# Reading an antibody interface with an RTX family protein

The starting design is an antibody Fv set against a Pseudomonadota protein, or possibly one domain of it, from the RTX family of calcium-binding cytotoxins and bacteriocins.

Starting design: VH: EVQLVQSGAEVKKPGESLKISCKGSGYDYALGLIGWVRQMPGKGLEWMGIINIFVLLTRYSPSFQGQVTISADKSITTAYLQWSSLKASDTAMYYCAREDFKLALRPLDLWGQGTLVTVSS VL: DIVMTQTPLSSPVTLGQPASISCRSSQSLVGNNDPESLSWLQQRPGQPPRLLIYEGSKRYSGVPDRFSGSGAGTDFTLKISRVEAEDVGVYYCMQNLGGRPTFGGGTKVEIK

Target: MTVSGDSGGRSSGDDNDSLYGGNGNDVLEGGTGNDYLSGEGGSDTYVFNSGWGQDTINNYDTTSGRSDVIAFGTGIATDQLWFRRVNADLEVSLIGSTDKTTLSNWYAGSVYHVDQFTTADGKRLSDTQVDSLVQAMASFSPPVSGQTTLPQNYRDALEGVIAANWK

In silico complex, binder last:
Amino acid sequence: MTVSGDSGGRSSGDDNDSLYGGNGNDVLEGGTGNDYLSGEGGSDTYVFNSGWGQDTINNYDTTSGRSDVIAFGTGIATDQLWFRRVNADLEVSLIGSTDKTTLSNWYAGSVYHVDQFTTADGKRLSDTQVDSLVQAMASFSPPVSGQTTLPQNYRDALEGVIAANWK
Amino acid sequence: EVQLVQSGAEVKKPGESLKISCKGSGYDYALGLIGWVRQMPGKGLEWMGIINIFVLLTRYSPSFQGQVTISADKSITTAYLQWSSLKASDTAMYYCAREDFKLALRPLDLWGQGTLVTVSS
Amino acid sequence: DIVMTQTPLSSPVTLGQPASISCRSSQSLVGNNDPESLSWLQQRPGQPPRLLIYEGSKRYSGVPDRFSGSGAGTDFTLKISRVEAEDVGVYYCMQNLGGRPTFGGGTKVEIK
């Protein structure tokens, strides 16, 4: 089942949505706006295209054999994604923009993890590789607003780690 | 209990080498970002540089680039500050401090007790 | 480098009275998607610095509520609503925008 939010201010005038997948394998796409997404049981896919806003995912899921995925859309490259820990949460942002996804309680237990992240060009990052990126990116502050590519000193330090973990 | 424990006070002569340490203890997450801060007698705080001990990446203040070496041993969660040839002007208190890995803006939230280095002939 | 300018250099205060310390940065401390990168540190005599305030106005764990931070952009203030004897020391503002911290020159708070 595909579940989609509406951030355009249509009908309600409120573009902040809450999306719940329920049981079964679902595709959740919040669209624009600041949305809350929870796939619940089963194998679920969260879709993010540029302009997605500031969203929150609660992926608490004890389903045996699940495969939960965050899928980044066309035009989002692996070296444009910034991974940062904030308290118990994992933040993934698109550099130079305000687009950010907070994965609630990532560091509280693996039941909150998605199993992998994907980009449209076919690269994959497993949940067990995330901390390699978080630890390396912690050497720097995230690129400032408007910087949509990594500065050279960031690239020199991070390019190898990014390439080693996104397969 | 989380703390940073620094090596003890040092009395040295000009021209001698020195390596001081800062060991993280009592935390359940790896020691990640350790900065070094100098305080000359009666003066304020000066940031010297930082090391990410997970990837051994160092960054220096321009004022200290080439003057000191910052390094780490991840296996014992310890950062180091090192001089190859001390000068009398290196006499100061040296602090290590953690950038709080869990806060977005990474303030210096945990400080070692300080290592007094005295360099005199 | 971002220059941090503190005033006053010394603040003698009667016990129980307020103290106010100003910090000005040479550029805005607002980061991408983040609050202001401004912290206040306290250094009591003979002790290492300790964190009081971060993100301009948030009290760090264990810091008494008589300490408050305010301000935005380039102008920041630390206030102590009622100075106690244990508040004697030097106070520093610090920024860490872009991962290269700089400190203000310090303000000595003392009991007169």
């Amino acid at each position: 089942m595909t579940v989609s939010g509406d951030s355009g201010g249509r009908s309600s005038g409120d573009d902040n949505d809450s999306l719940y997948g329920g049981n079964g394998n679902d595709v959740l796409e919040g669209g624009t706006g600041n949305d809350y997404l929870s796939g619940e049981g089963g194998s679920d896919t969260y879709v993010f295209n540029s302009g997605w806003g500031q969203d929150t995912i609660n992926n608490y899921d004890t389903t045996s054999g699940r495969s939960d995925v965050i899928a980044f859309g066309t035009g989002i490259a692996t070296d444009q994604l910034w991974f940062r820990r904030v308290n118990a949460d994992l933040e993934v942002s698109l550099i130079g923009s305000t687009d950010k996804t907070t994965l609630s309680n990532w560091y509280a237990g693996s039941v909150y993890h998605v199993d992998q992240f994907t980009t449209a060009d076919g690269k994959r990052l497993s949940d067990t590789q995330v901390d390699s990126l978080v630890q390396a990116m912690a050497s720097f502050s995230p690129p400032v607003s408007g910087q949509t590519t990594l500065p050279q000193n960031y690239r020199d330090a991070l390019e190898g780690v990014i390439a080693a973990n996104w397969k | 209990e989380v703390q940073l424990v620094q090596s003890g006070a040092e009395v040295k002569k000009p021209g001698e080498s020195l390596k001081i340490s800062c060991k993280g203890s009592g935390y359940d997450y790896a020691l990640g970002l350790i900065g070094w801060v100098r305080q000359m007698p009666g003066k304020g705080l000066e940031w010297m540089g930082i090391i990410n001990i997970f990837v051994l990446l160092t960054r220096y203040s321009p004022s200290f680039q080439g003057q000191v070496t910052i390094s780490a041993d991840k296996s014992i969660t310890t950062a180091y500050l090192q001089w190859s040839s001390l000068k009398a002007s290196d006499t100061a208190m040296y602090y290590c401090a953690r950038e709080d890995f869990k806060l977005a803006l990474r303030p210096l939230d945990l400080w070692g007790q300080g290592t007094l280095v005295t360099v005199s002939s | 480098d971002i220059v941090m300018t503190q005033t006053p250099l010394s603040s003698p205060v009667t016990l129980g009275q307020p103290a106010s310390i100003s910090c000005r940065s040479s550029q805005s401390l607002v980061g991408n998607n983040d609050p202001e990168s401004l912290s206040w540190l306290q250094q009591r005599p003979g002790q290492p610095p300790r964190l009081l305030i971060y993100e301009g106005s948030k009290r760090y764990s264990g810091v008494p509520d008589r300490f408050s931070g305010s301000g935005a952009g380039t102008d920041f203030t630390l206030k102590i609503s009622r100075v106690e004897a244990e508040d004697v020391g030097v106070y520093y503002c610090m920024q860490n925008l872009g991962g290269r911290p700089t400190f203000g020159g310090g303000t000595k708070v003392e009991i007169k």

The heavy chain lies along the target's helix at Gln135 to Ser139 and its strand at Arg84 and Arg85. The light chain reaches Arg84 and the loops around Ser97 and Ser141. Numbering is sequential along each chain, and antibody residues are marked heavy or light.

Nothing was assayed: all structures and binding effects are computed predictions. Each step is compared with the working design, the best variant so far.

## Step 1: heavy Asn52→Tyr

Heavy Asn52 hydrogen-bonds to target Ser139 and the Gln135 backbone. On a budget reserved for better binders, does tyrosine qualify?

Prediction: It doesn't; binding drops sharply. No reliable pose emerges. The large ring probably cannot reproduce asparagine's close polar fit.

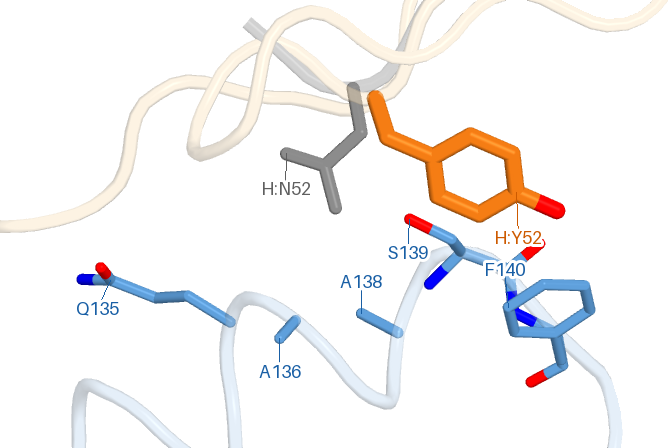
Heavy Asn52→Tyr overlaid on the earlier pose near target Gln135 and Ser139, with the old side chain gray, the new one orange and target residues blue. Only one of the repeated predictions is pictured each time, with dashes for its possible hydrogen bonds; the text goes by what most predictions agree on, which may be fewer bonds.

## Step 2: heavy Val55→Thr

Heavy Val55 rests against target Ala136. Is threonine's effect on affinity positive, negative or null?

Prediction: Negative. The pose is uncertain, but trading a methyl for a hydroxyl may spoil a small nonpolar contact.

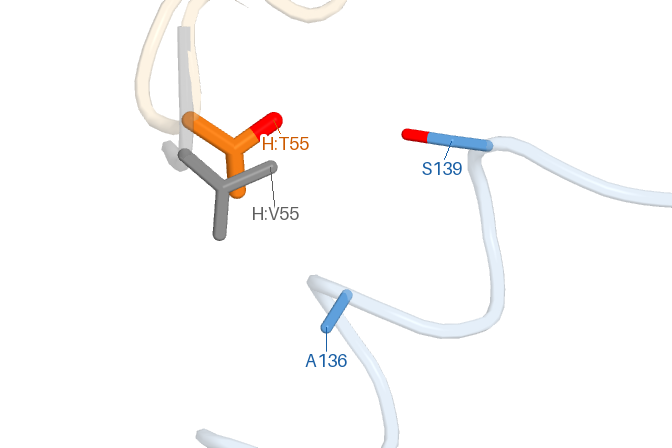
Heavy Val55→Thr beside target Ala136 and Ser139.

## Step 3: heavy Leu33→Ile

Heavy Leu33 leans on target Ala138. Would isoleucine hurt the antibody's grip?

Prediction: Yes, it would weaken binding. The variant has no dependable placement. Both residues are hydrophobic, so branching nearer the backbone may be the problem.

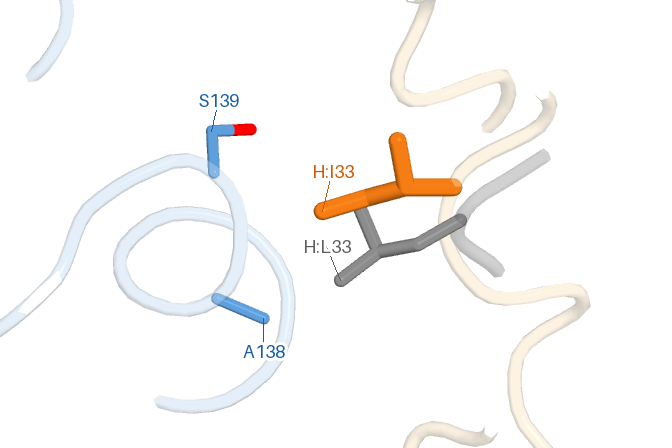
Heavy Leu33→Ile beside target Ala138 and Ser139.

## Step 4: heavy Phe54→Thr and light Asp34→Trp

Heavy Phe54 touches target Gln135, and light Asp34 forms a salt bridge with target Arg84. What's the likely effect of replacing both?

Prediction: Likely a large loss in binding. The pose is unresolved. Losing the charge pair is a plausible cause, though this step cannot separate the edits.

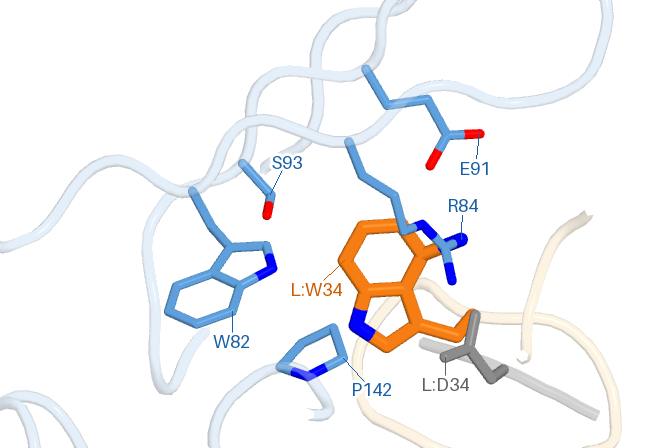
Light Asp34→Trp among target Trp82, Arg84 and Glu91.

## Step 5: light Asn32→His

Light Asn32 hydrogen-bonds to the target's Ser97 backbone and touches Ser145. Would histidine be a gain or a loss for binding?

Prediction: A loss. Its contacts are uncertain, but a ring may fit less easily between these target loops.

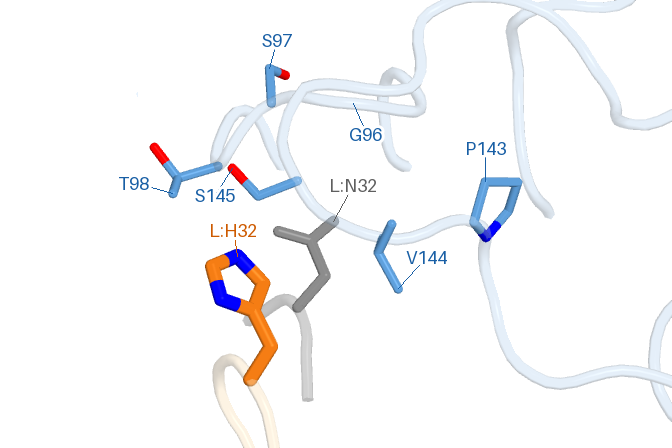
Light Asn32→His near target Ser97 and Ser145.

## Step 6: heavy Ala104→Pro

The backbone of heavy Ala104 hydrogen-bonds to target Arg84. If only improvements are worth making, does proline qualify?

Prediction: It doesn't; binding goes down. No trustworthy pose results. Proline restricts the backbone and may pull that bond out of alignment.

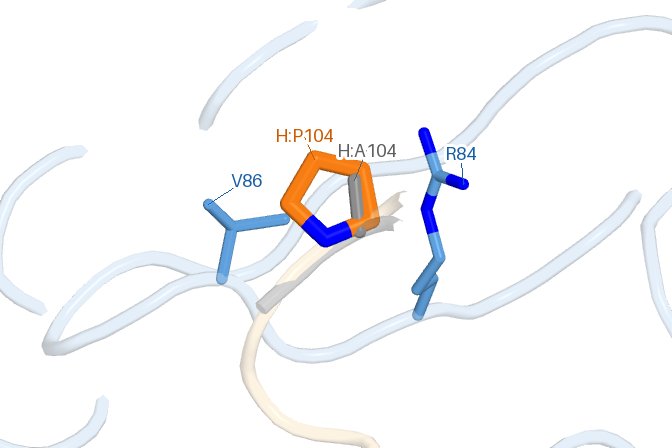
Heavy Ala104→Pro beside target Arg84 and Val86.

## Step 7: heavy Phe54→Gln

The working design is still the start, with heavy Phe54 against target Gln135. Is glutamine's effect on affinity positive, negative or null?

Prediction: Positive, and the edit is carried forward. Glutamine keeps the contact, while heavy Phe101 stops touching Gln135. A flexible amide may suit this polar neighbour better than an aromatic ring does.

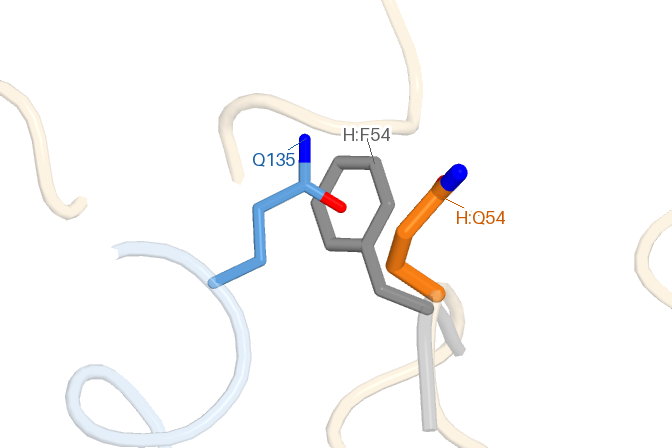
Heavy Phe54→Gln beside target Gln135.

## Step 8: heavy Phe101→Ile

Heavy Phe101 now sits against target Arg85 and Ala138. Would isoleucine loosen the antibody's hold?

Prediction: No, it would improve it, so the edit stays. Isoleucine touches only Ala138, but heavy Leu31 meets target Arg85 and the heavy Ala30 backbone bonds to target Gln135. The smaller side chain may let the neighbouring loop settle closer.

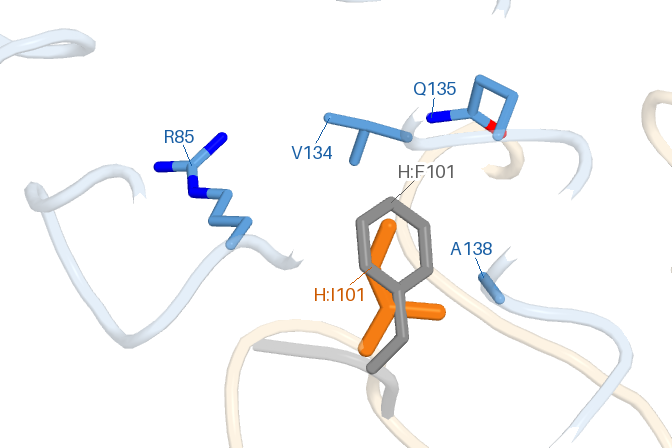
Heavy Phe101→Ile among target Arg85, Gln135 and Ala138.

## Step 9: heavy Arg106→Trp and light Asn33→Ser

Heavy Arg106 presses on target Ala138 and hydrogen-bonds to its backbone. Light Asn33 touches and hydrogen-bonds to target Gln54. What's the likely effect of this pair of edits?

Prediction: Likely a steep loss in binding. The complex cannot be placed with confidence. Either edit could break a hydrogen bond, so neither takes the blame alone.

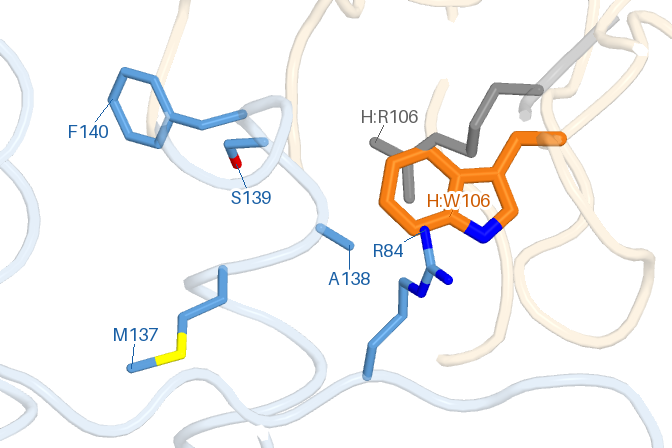
Heavy Arg106→Trp near target Ala138 and Phe140.

## Step 10: heavy Arg106→Gly

Heavy Arg106, bonded to target Ala138, now changes by itself. Would glycine be a gain or a loss for binding?

Prediction: A large loss. No clear pose emerges. Glycine offers neither arginine's packing nor its side-chain hydrogen bonding, which suggests that these help anchor the helix.

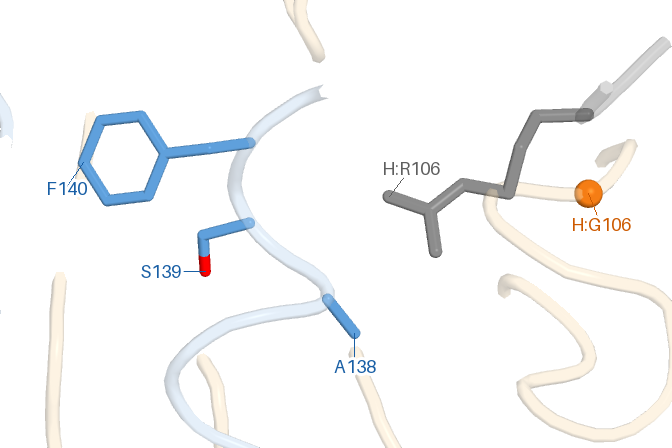
Heavy Arg106→Gly beside target Ala138, Ser139 and Phe140.

## Step 11: heavy Leu31→Gln

Heavy Leu31 lies against target Arg85. With room only for tighter binders, does glutamine earn a place?

Prediction: It doesn't; binding is about flat, and leucine stays. Glutamine only grazes Arg85, suggesting that this contact contributes little.

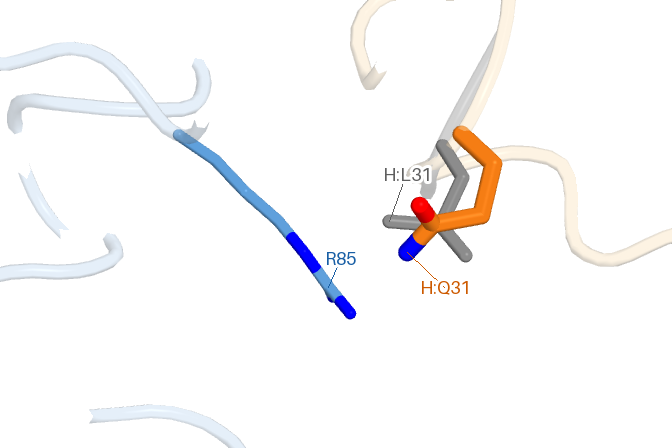
Heavy Leu31→Gln beside target Arg85.

## Step 12: heavy Tyr29→Met and light Asn33→Trp

Heavy Tyr29 has no lasting target contact, while light Asn33 bonds to target Gln54. Is the combined effect on affinity positive, negative or null?

Prediction: Positive, and both edits are kept. Tryptophan spreads across target Trp82, Ser93, Ile95, Thr98, Lys100 and Pro142. It hydrogen-bonds to the Ser97 backbone, and its own backbone bonds to Lys100. Heavy Leu33 gains target Ser139, while the heavy Ala30 and Leu31 contacts lapse. Methionine makes no steady contact, so tryptophan is the likelier contributor, although this step does not isolate it.

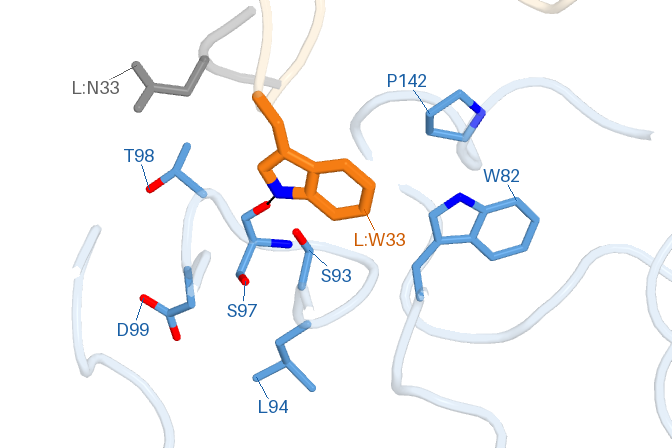
Light Asn33→Trp among target Trp82, Ser93, Thr98 and Pro142.

## Step 13: light Trp33→Asp

Light Trp33 covers the target patch around Ser93, Thr98 and Lys100. Would aspartate hurt the grip?

Prediction: Yes, it would weaken binding greatly. Aspartate manages only a hydrogen bond to target Gln54, and heavy Asn52 and light Asn32 lose some packing. This supports a role for tryptophan's broad surface, though the added charge may also cost something.

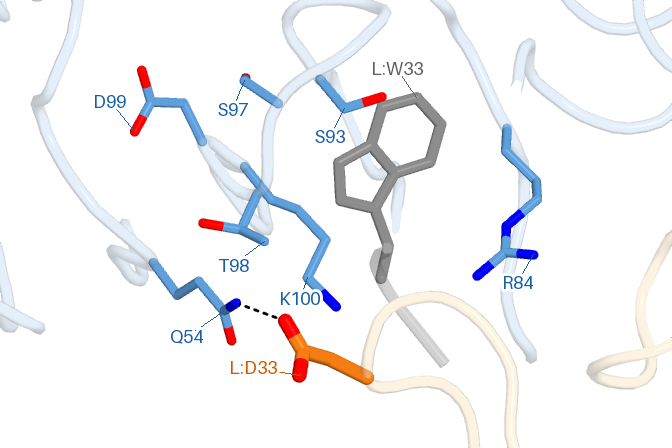
Light Trp33→Asp near target Gln54, Ser93 and Lys100.

## Step 14: heavy Asn52→Leu

Heavy Asn52 touches target Ser139 and bonds to it and to the Gln135 backbone. What's the likely effect of leucine?

Prediction: Likely a severe loss in binding. The pose is uncertain. Leucine is close to asparagine in size, so its failure alongside tyrosine's points to a need for the amide's hydrogen bonds.

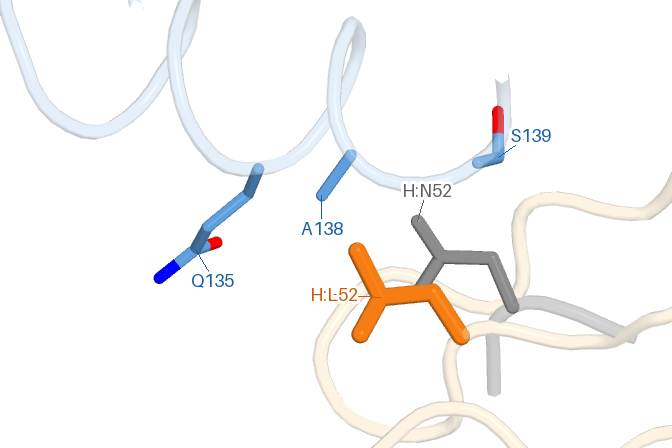
Heavy Asn52→Leu beside target Gln135 and Ser139.

## Step 15: light Gly31→Tyr

Light Gly31 makes no consistent contact with the target. Would tyrosine be a gain or a loss for binding?

Prediction: A gain, and it joins the working design. Tyrosine lies against target Pro142 and Val144 and hydrogen-bonds to the Pro143 backbone. A ring tipped with a hydroxyl seems well matched to this nonpolar loop and its backbone.

Elsewhere, light Trp33 gains contact with target Gln54 and a bond to Glu91, and heavy Ala104 settles against target Arg84. Some packing on target Ser139 and Ser145 is lost.

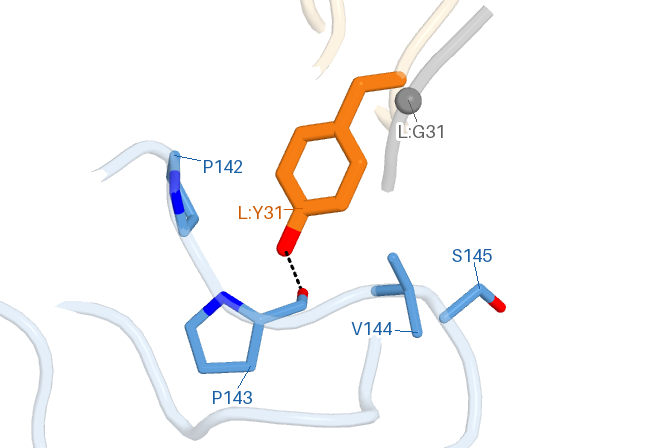
Light Gly31→Tyr beside target Pro142, Pro143 and Val144.

## Step 16: light Asp34→Gly

Light Asp34 pairs with target Arg84 but also sits near the negatively charged Glu91. If the budget covers only gains, does glycine qualify?

Prediction: It doesn't; binding falls a long way. The salt bridge disappears, heavy Ala104 loses its packing on Arg84, and light Trp33 loses Glu91, although the light Gly99 backbone bonds to target Ser141. The bridge apparently outweighs any repulsion from Glu91.

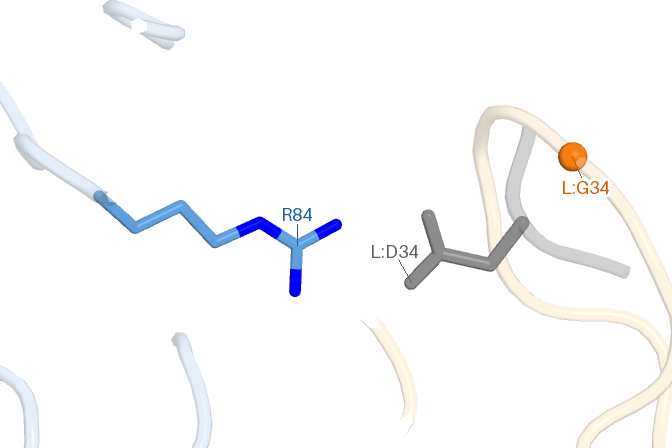
Light Asp34→Gly beside target Arg84.

## Step 17: light Tyr31→His

Light Tyr31 covers target Pro142 and Val144 and bonds to the Pro143 backbone. Is histidine's effect on affinity positive, negative or null?

Prediction: Negative, so tyrosine stays. Histidine merely brushes Pro142 and Val144 and lacks the backbone bond. Among other shifts, light Trp33 loses target Glu91. The smaller, more polar ring probably covers the loop less well.

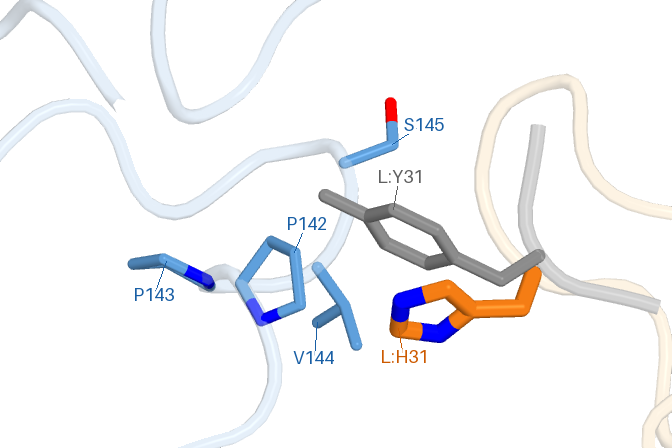
Light Tyr31→His beside target Pro142, Pro143 and Val144.

## The resulting design

The best of the series is the step 15 variant, predicted to bind far better than the start and modelled with a confident interface. It carries heavy Tyr29→Met, Phe54→Gln and Phe101→Ile, with light Gly31→Tyr and Asn33→Trp.

Final design: VH: EVQLVQSGAEVKKPGESLKISCKGSGYDMALGLIGWVRQMPGKGLEWMGIINIQVLLTRYSPSFQGQVTISADKSITTAYLQWSSLKASDTAMYYCAREDIKLALRPLDLWGQGTLVTVSS VL: DIVMTQTPLSSPVTLGQPASISCRSSQSLVYNWDPESLSWLQQRPGQPPRLLIYEGSKRYSGVPDRFSGSGAGTDFTLKISRVEAEDVGVYYCMQNLGGRPTFGGGTKVEIK

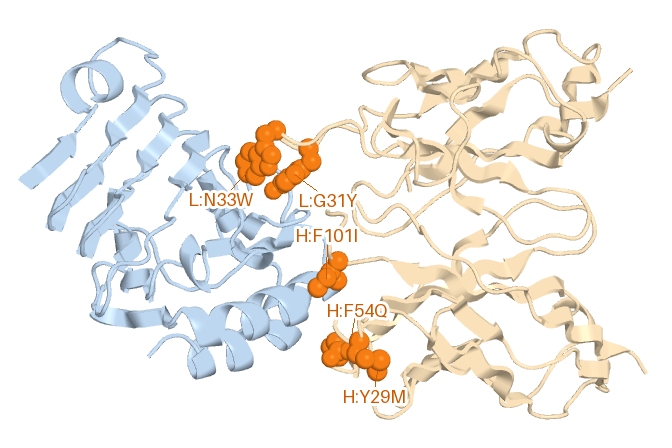
The final complex, with the target pale blue, the antibody pale orange and side chains that differ from the start as orange spheres.

## What this target wants

On the light chain, the predictions favor large aromatics that can also hydrogen-bond: Tyr31 on the target's Pro142 to Val144 loop, and Trp33 on the target patch around Ser93 and Lys100. They also favor keeping light Asp34 opposite target Arg84, and the compact amide of light Asn32 by target Ser97.

On the heavy chain, they favor Asn52 and Arg106 for hydrogen bonding to the target helix, with nonpolar Leu33, Val55 and Ile101 nearby. Bulk does not help everywhere: glutamine at heavy 54 and isoleucine at heavy 101 both outrank phenylalanine.

The predictions argue against tyrosine or leucine at heavy 52, glycine at heavy 106 or light 34, proline at heavy 104, and smaller polar replacements for light Tyr31 and Trp33. Even conservative edits at heavy 33 and 55 are expected to cost binding.